Side-chain edits in a nanobody directed at a bacterial DUF5615 domain-containing protein

Target, a bacterial DUF5615 domain-containing protein: MKLLLDEMWPPDMAGQLRHRGHDVEAVAERPELRGQPDPVVFDIAQTEGRAVVTENVIDYRPLAAVAISRGGSHCGLILTSNRRFPRHDPRTAGRLVTALHELLSRGLDLRDREYWVS

Starting nanobody (VHH): QVQLQESGGGLVQPGGSLRLSCAASGFSVSDYSLSWVRQAPGEGREWVSYISLRRGIIYYARSVKGRFTIARDNVKNTLYLLMDSLKSDDTAVYYCARLDIDSGGSSSKWHWGQGTQVTVSS

The two are predicted to dock like this:
């Protein structure tokens, strides 16, 4: 499973996951993706076969629903909450890296699914 | 050889309409995700509209939503931007762009056209 971390997540998180052998990229690392609207970011992620990791359920869940409703599919939506992964806490990035590493190591298929990181 | 050629720009009065065309060669517009992007003098690029290949996603910038329409013509191999109710703030060079993905499927970049000038003034 390949991941794209949306722009809210620090780019070094993707580097840490790559160091552990996973195919993970961040919007913040990619100049051609930074500043692009969520629908464009979502579609590029699907074109590259990447599940999107985001806190922004309001913007991404409808995009995933549209992808399915037209007889298509999406590569998965991995959701975080600020309650579980508060972005103001300097330890959050390390905790999320650990959680995503464990998720990726399980070899799950998240096609057309949401997964809440716990 | 992949090429994108924009046309249909020009001078128009506020409230007027234009249709921009992006003639594609070396590829089929039906096989790619495509964008219209504009750049006003002294400003950065703004994604105006995007049409997804596979997922039915169509995006419009808030500033143009309800006034602009993106469309493909697979017979003419052309991407269009239909612009209605034009305002002075719409003055810019308009580019079409094709989303390229590498052969491994792991990264993407935009292939840009040459641009066409749209000027909205009385």
């Amino acid at each position: 499973m390949k991941l794209l971390l949306d722009e809210m997540w620090p780019p070094d998180m993707a580097g840490q996951l790559r160091h552990r052998g996973h195919d993970v990229e961040a919007v913040a690392e990619r100049p051609e993706l930074r500043g692009q609207p969520d629908p464009v970011v979502f579609d590029i992620a699907q074109t590259e076969g990447r599940a999107v990791v985001t806190e922004n359920v309001i913007d991404y869940r409808p995009l995933a629903a549209v992808a399915i409703s037209r007889g298509g599919s999406h590569c998965g939506l991995i959701l975080t909450s600020n309650r579980r992964f508060p972005r103001h806490d300097p330890r959050t990035a390390g905790r999320l890296v650990t959680a995503l590493h464990e998720l990726l190591s399980r070899g799950l298929d998240l096609r057309d699914r949401e997964y809440w990181v716990s | 050889q992949v090429q994108l050629q924009e046309s249909g720009g020009g001078l128009v009065q506020p409230g007027g309409s234009l249709r921009l065309s992006c003639a594609a060669s070396g590829f089929s517009v039906s096989d790619y995700s495509l964008s219209w992007v504009r750049q006003a003098p002294g400003e950065g690029r703004e994604w105006v509209s995007y049409i997804s290949l596979r997922r039915g996603i169509i995006y419009y910038a808030r500033s143009v939503k309800g006034r602009f329409t993106i469309a493909r013509d697979n017979v003419k191999n052309t991407l269009y931007l239909l612009m209605d109710s034009l305002k002075s703030d719409d003055t810019a060079v308009y580019y079409c762009a094709r989303l390229d993905i590498d052969s491994g499927g792991s990264s993407s970049k935009w292939h840009w056209g040459q641009g066409t000038q749209v000027t909205v003034s009385s």

The site centred on a target helix bearing hydrophobic Pro39, Val40 and Ile44, acidic Asp43 and Glu48, and polar Gln46 and Thr47. Nearby target loops supplied Arg30, Gln36, Pro37, Arg50 and Arg70. The binder's CDR2 gathered around target Asp43, its CDR3 covered target Ile44, Thr47 and Glu48, and its framework Trp47 rested on target Gln36. Numbering is sequential along each chain and follows no antibody scheme.

All structures and binding effects described here were computed and would need to be confirmed by experiment. Each step edited the template, meaning the best binder design so far, and was compared with it.

The first step, Tyr59→Phe + Ser107→Arg + Lys109→His, ranked far better than the starting design and became the template. In CDR3, Ser107 had only grazed target Arg30 and Glu48. The longer arginine lay against target Glu25 and Arg30 and formed a salt bridge with Glu25, which plausibly outweighed the like charge of Arg30. Binder Phe59 kept the tyrosine's packing against target Pro37 and Pro39, position 109 made no lasting contact before or after, and binder Ser108 lost a hydrogen bond to target Arg30. The salt bridge was the likeliest source of the gain, although this step did not isolate it.

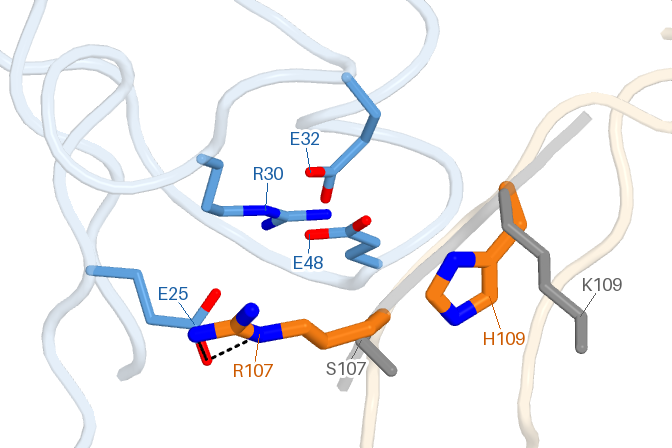
Ser107→Arg and Lys109→His with target Glu25, Arg30, Glu32 and Glu48, showing old side chains in gray, new ones in orange and target residues in blue. Here and below, any dashes link polar atoms that lie close in one sampled model; the text goes by what most predictions agree on, which may be fewer bonds.

Ser108→Glu scored far below the template and was dropped. The serine had sat against target Glu48, hydrogen bonding to it through both backbone and side chain. The variant could not be placed reliably on the target, perhaps because a longer, negatively charged side chain would crowd and repel Glu48.

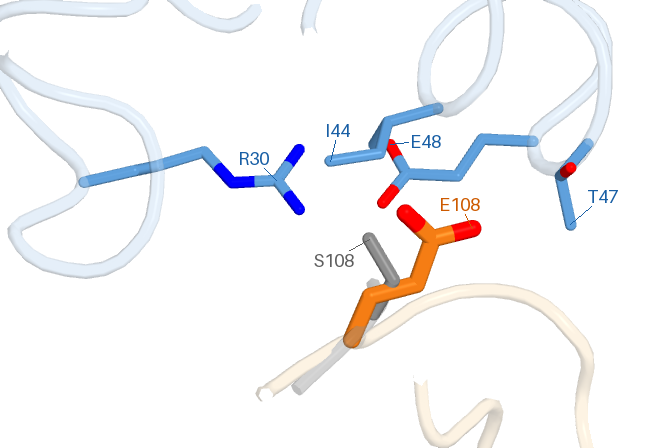
Ser108→Glu with target Arg30, Ile44, Thr47 and Glu48.

Phe59→Tyr + Arg107→Ser + Ser108→Leu was predicted to be strongly deleterious, and no dependable binding mode emerged. The step removed both the arginine that paired with target Glu25 and the hydroxyl that bonded to target Glu48. Either loss could have contributed.

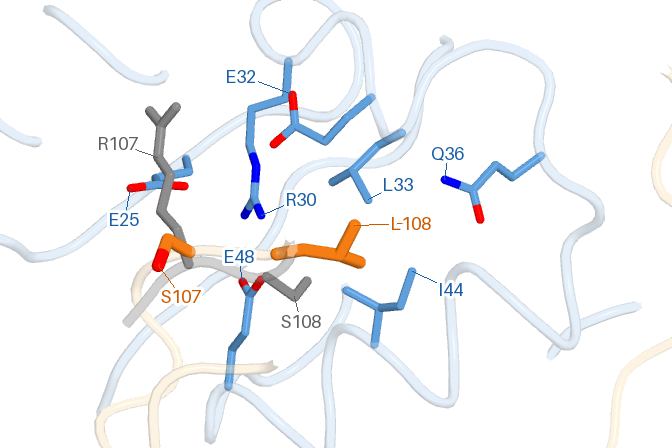
Ser108→Leu and Arg107→Ser, laid onto the template's pose, with target Glu25, Arg30, Ile44 and Glu48.

With Ser108→Arg, the design ranked far worse and its placement was uncertain. A positive charge might seem a natural partner for target Glu48, yet long side chains of both charges had now fared badly. This suggested that serine's small size and short-range hydrogen bonding mattered more than charge.

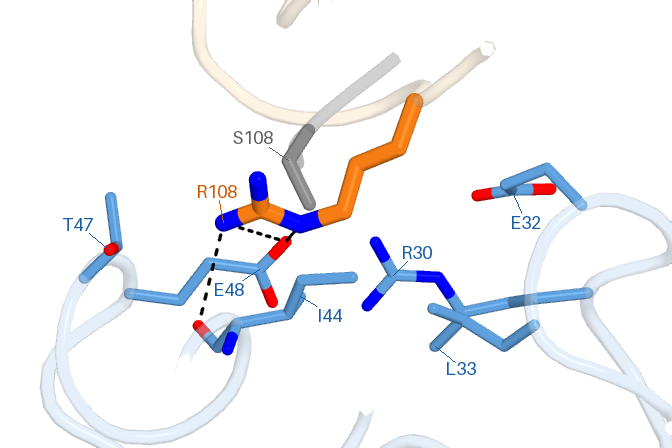
Ser108→Arg with target Arg30, Glu32, Ile44 and Glu48.

Ile101→Leu was predicted to be roughly neutral, and the template kept isoleucine. This CDR3 residue had leaned on target Thr47 and Glu48. Leucine retained only the Glu48 contact, while binder Trp47 gained packing against target Val40. The position appeared to tolerate a differently branched hydrophobic residue of the same size.

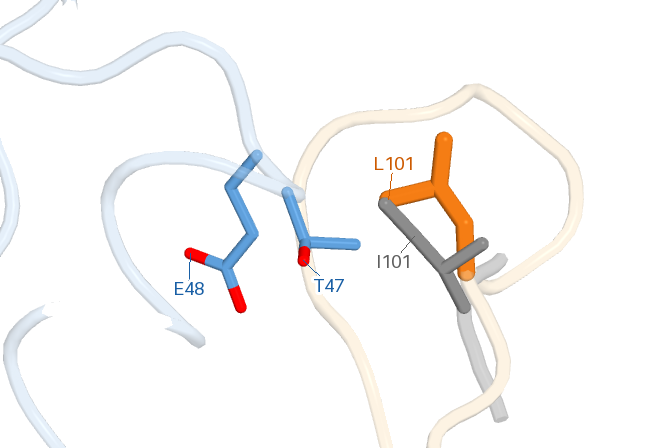
Ile101→Leu with target Thr47 and Glu48.

Arg55→Ile + Arg107→Asn + Trp110→Gln scored far below the template. In CDR2, Arg55 had lain along target Asp43 and Gln46 and hydrogen bonded to the Gln46 backbone, which an isoleucine side chain cannot do. Neutral Asn107 could not preserve the salt bridge to target Glu25. Binder Trp110 had only brushed target Gln36, Val40 and Ile44. The variant gave no reliable complex, and the three effects could not be separated.

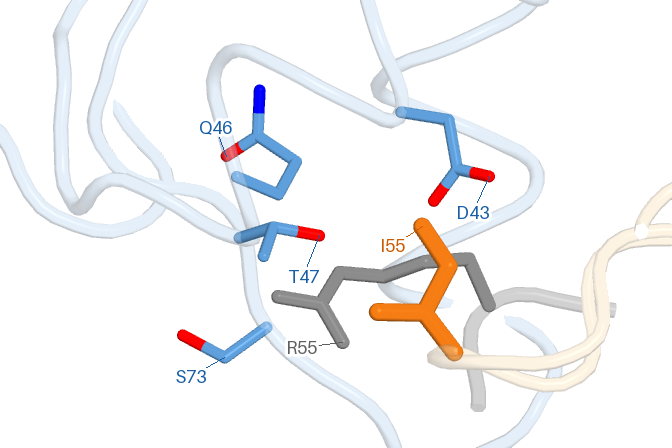
Arg55→Ile with target Asp43, Gln46, Thr47 and Ser73.

Leu99→Thr ranked far worse, leaving the binder without a well-defined position. Leu99, in CDR3, had made a hydrophobic contact with target Ile44. The shorter, more polar threonine probably could not cover that part of the helix.

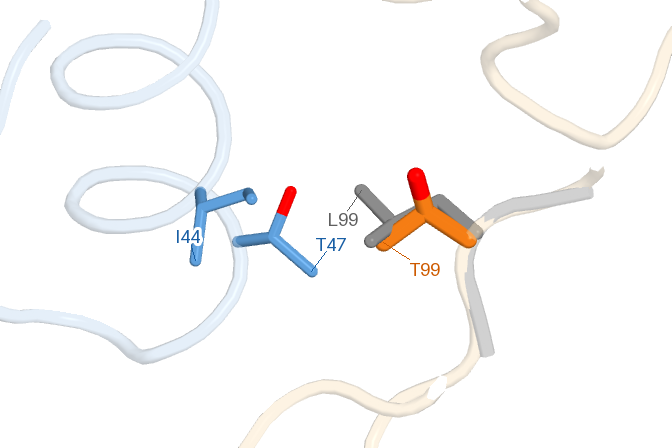
Leu99→Thr with target Ile44 and Thr47.

For Tyr50→Arg + Arg55→Lys + Ser106→Tyr, the predicted effect was strongly deleterious. Binder Tyr50 had packed against target Val40 and Asp43 and hydrogen bonded to the latter, Arg55 had engaged target Asp43 and Gln46, and Ser106 had made a backbone hydrogen bond to target Arg50. Losing the ring over Val40 was one possible cause, but with no trustworthy pose and three simultaneous edits it could not be singled out.

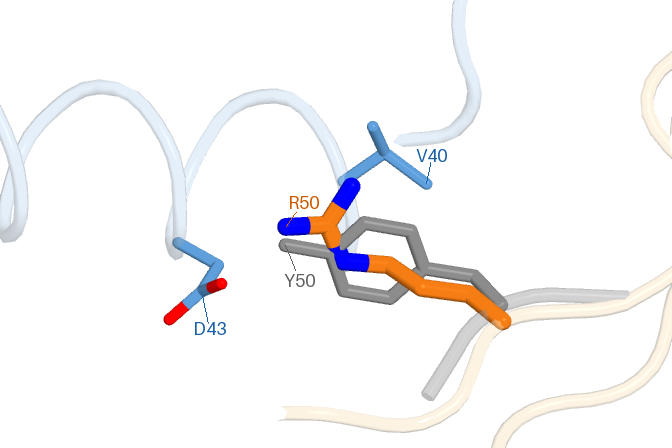
Tyr50→Arg, laid onto the template's pose, with target Val40 and Asp43.

Ile101→Asp + Arg107→Ser + Trp110→Phe ranked far worse and could not be positioned with confidence. Judging from the template, aspartate would bring a negative charge next to target Glu48, while serine would give up the pairing with target Glu25. Both seemed ill suited to this acidic surface, and the effect of the smaller ring at binder position 110 was unknown.

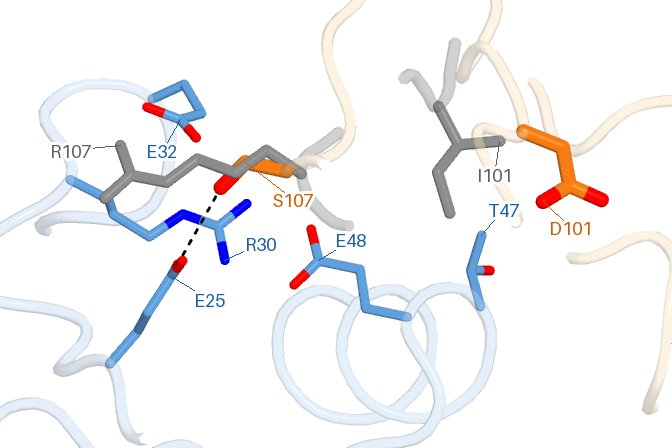
Arg107→Ser and Ile101→Asp with target Glu25, Arg30, Thr47 and Glu48.

Ile101→Met + Arg107→Lys + Trp110→Glu scored far below the template, with no settled binding mode. The first two edits conserved hydrophobicity and positive charge, respectively. The third was the most drastic, replacing a large ring near target Val40 and Ile44 with a carboxylate, but its share of the loss was not isolated.

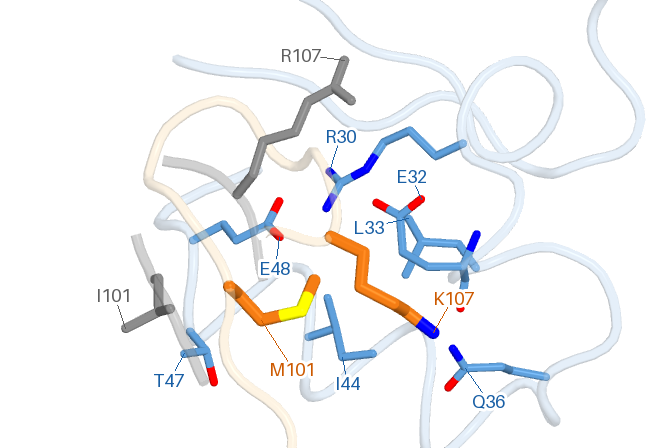
Arg107→Lys and Ile101→Met, laid onto the template's pose, with target Arg30, Glu32, Thr47 and Glu48.

Ser106→Asn ranked about level with the template and was not carried forward. Asparagine kept the backbone hydrogen bond to target Arg50 and added side-chain bonds to target Glu25 and Arg50. These brought no clear predicted gain, possibly because polar groups must give up similar bonds to water in order to pair.

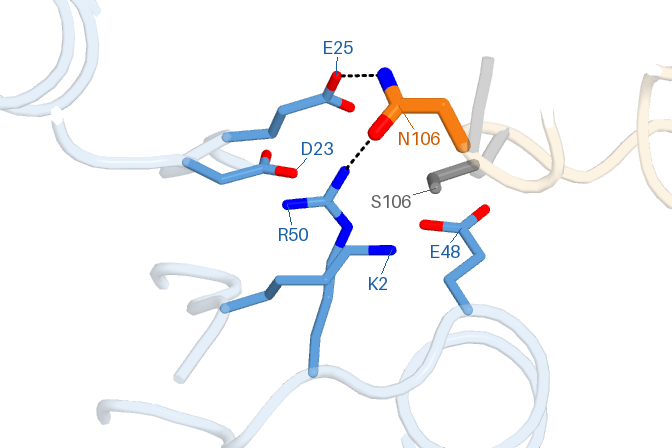
Ser106→Asn with target Lys2, Asp23, Glu25, Glu48 and Arg50.

Leu99→Val + Ser106→Ala + Ser108→Met was predicted to be strongly deleterious, and the binder shifted on the target. Val99 lacked leucine's hold on target Ile44, and Ala106 merely skimmed target Glu32 instead of bonding to Arg50. Met108 left target Glu48 for Gln36, Val40 and Ile44. Elsewhere, binder Trp47 moved from target Gln36 to Pro39, binder Tyr50 also reached Pro39, and binder Arg54 met target Thr47. Binder Ser33 lost its hydrogen bond to target Asp43, and binder Ile57 parted from target Phe42. The new packing apparently did not make up for the lost anchors.

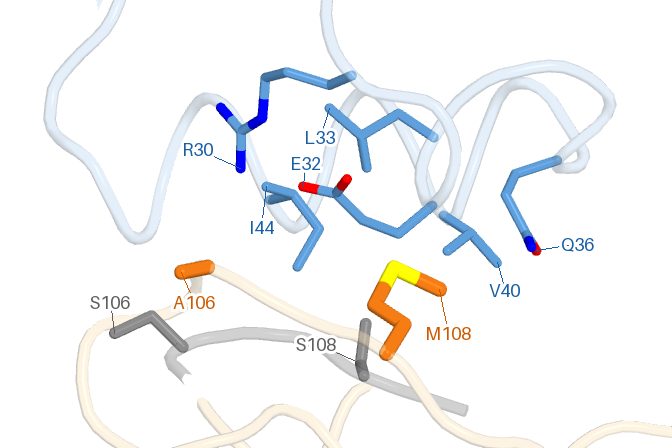
Ser108→Met and Ser106→Ala, with the old binder laid onto the new pose, beside target Glu32, Gln36, Val40 and Ile44.

After Ser52→Tyr, the design ranked far worse and had no reliable pose. This small CDR2 residue had been in light contact with target Asp43. A bulky ring may not have fitted between the loop and the target helix.

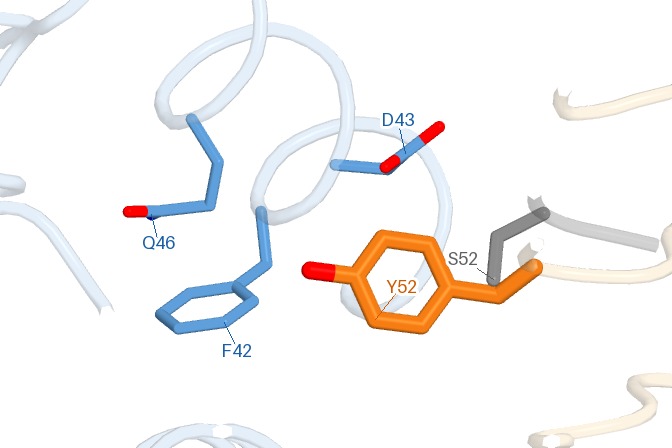
Ser52→Tyr with target Phe42, Asp43 and Gln46.

Arg107→Ser, made alone, scored far below the template. The salt bridge to target Glu25 and the packing against Glu25 and Arg30 gave way to glancing contacts with target Arg30 and Glu48. Binder Ile101 also lost its contact with Glu48. This reversal isolated Arg107 and supported it as a major contributor to the first step's gain.

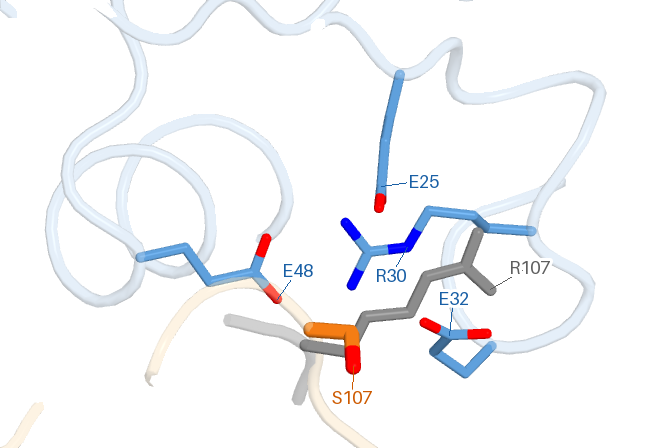
Arg107→Ser with target Glu25, Arg30, Glu32 and Glu48.

Tyr50→Asp was predicted to be strongly deleterious and yielded no convincing complex. The likely reasons were the loss of the ring covering target Val40 and the arrival of a carboxylate beside target Asp43.

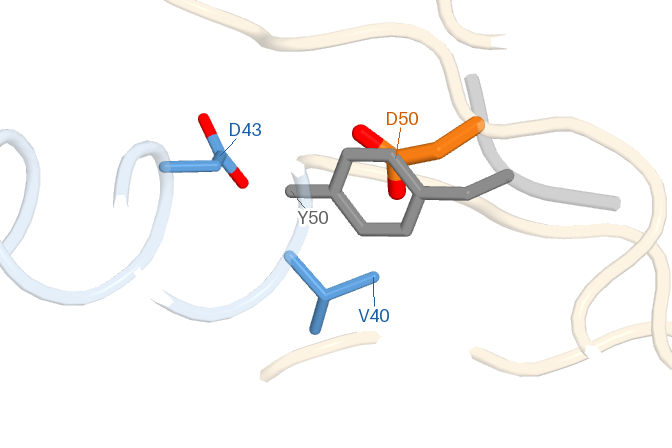
Tyr50→Asp with target Val40 and Asp43.

Tyr50→Arg, made alone, ranked far worse, again without a dependable pose. Although arginine could in principle pair with target Asp43, neither charge had substituted for tyrosine. Aromatic packing against target Val40 and Asp43 may have been the missing feature.

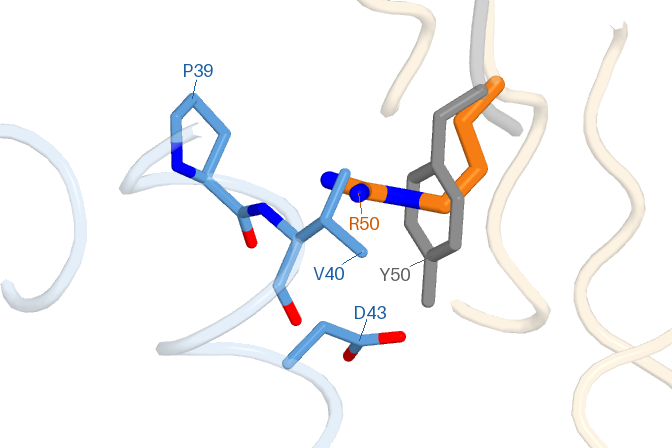
Tyr50→Arg, laid onto the template's pose, with target Pro39, Val40 and Asp43.

Gly56→Ser + Phe59→Tyr + Ser106→Ile scored below the template. Binder position 56 remained in marginal contact with target Val66 and Arg70, and Tyr59 still lay on target Pro37 and Pro39. At position 106, the backbone hydrogen bond to target Arg50 was replaced by faint contacts with target Lys2, Glu48 and Arg50. Binder Arg55 and Ile101 also lost packing against target Gln46 and Glu48, respectively. Of the edited positions, 106 changed most visibly, though that did not establish it as the cause.

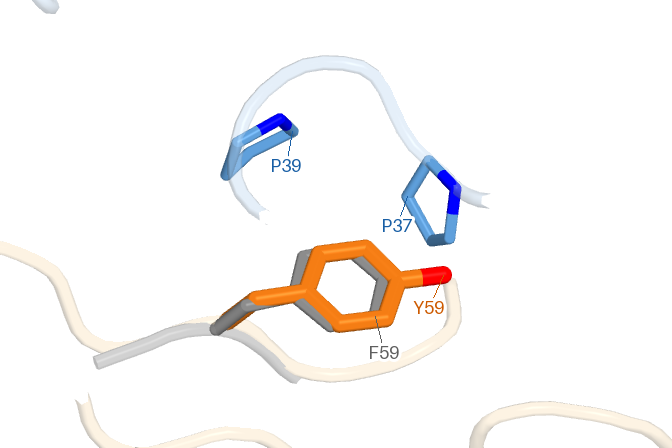
Phe59→Tyr with target Pro37 and Pro39.

Tyr50→Phe + Phe59→Ile + Leu99→Ile ranked far worse, and its binding mode was unresolved. The edits removed the hydroxyl bonded to target Asp43, took away the ring over target Pro37 and Pro39, and altered the branching against target Ile44. Keeping these positions hydrophobic was evidently not sufficient, but the step did not show which edit mattered.

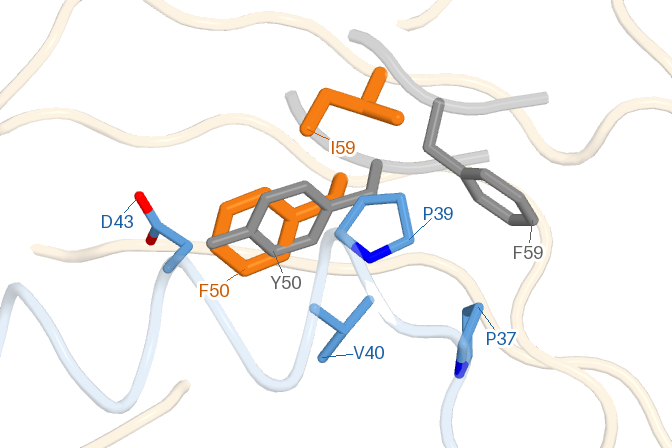
Tyr50→Phe and Phe59→Ile with target Pro37, Pro39, Val40 and Asp43.

Tyr50→Phe, made alone, was predicted to be beneficial and entered the template. The ring stayed against target Val40 and Asp43 without the hydrogen bond. Binder Arg54 gained a salt bridge to Asp43 and binder Ile57 gained packing against target Val66, while binder Arg55 lost its packing against target Gln46. Removing the hydroxyl may have freed Asp43 for a charged partner. The result also pointed to Phe59→Ile, Leu99→Ile or their combination as the source of the previous step's loss.

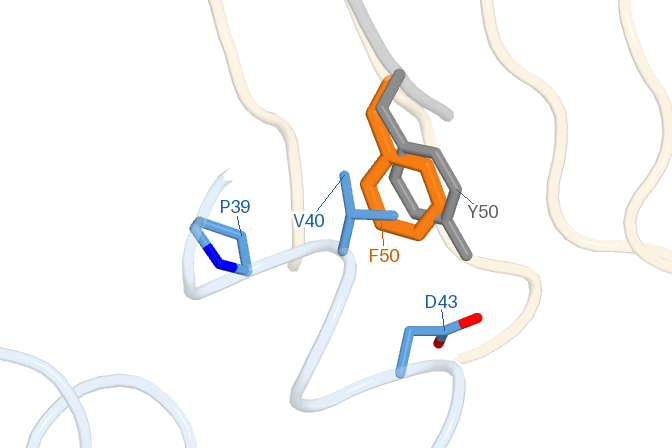
Tyr50→Phe with target Pro39, Val40 and Asp43.

The best design overall carried Tyr50→Phe + Tyr59→Phe + Ser107→Arg + Lys109→His. It ranked far better than the start, and its interface was predicted with moderate confidence.

Final nanobody: QVQLQESGGGLVQPGGSLRLSCAASGFSVSDYSLSWVRQAPGEGREWVSFISLRRGIIFYARSVKGRFTIARDNVKNTLYLLMDSLKSDDTAVYYCARLDIDSGGSRSHWHWGQGTQVTVSS

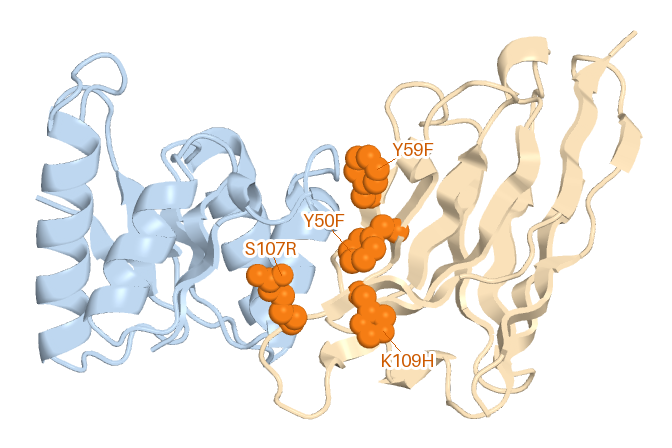
The final complex, with the target in pale blue, the binder in pale orange and the side chains that differ from the start as orange spheres.

The predictions favored a binder that covered the hydrophobic face of the target helix and supplied partners for the acidic residues around it. In CDR2, this meant an aromatic ring at position 50 over target Val40, preferably phenylalanine, and a small residue at 52. Binder Ser33, Ser52 and Arg54 bonded to target Asp43, and a ring at 59 covered target Pro37 and Pro39, although position 59 was never varied alone. In CDR3, the predictions favored leucine at 99 against target Ile44, arginine at 107 reaching target Glu25, and serine at 108 bonding to target Glu48. Leucine at 101 and asparagine at 106 were tolerated without clear gain. The edits predicted to be worth avoiding were a charge of either sign at binder position 50, bulk at 52, a shorter polar residue at 99, loss of the arginine at 107, and long charged side chains at 108.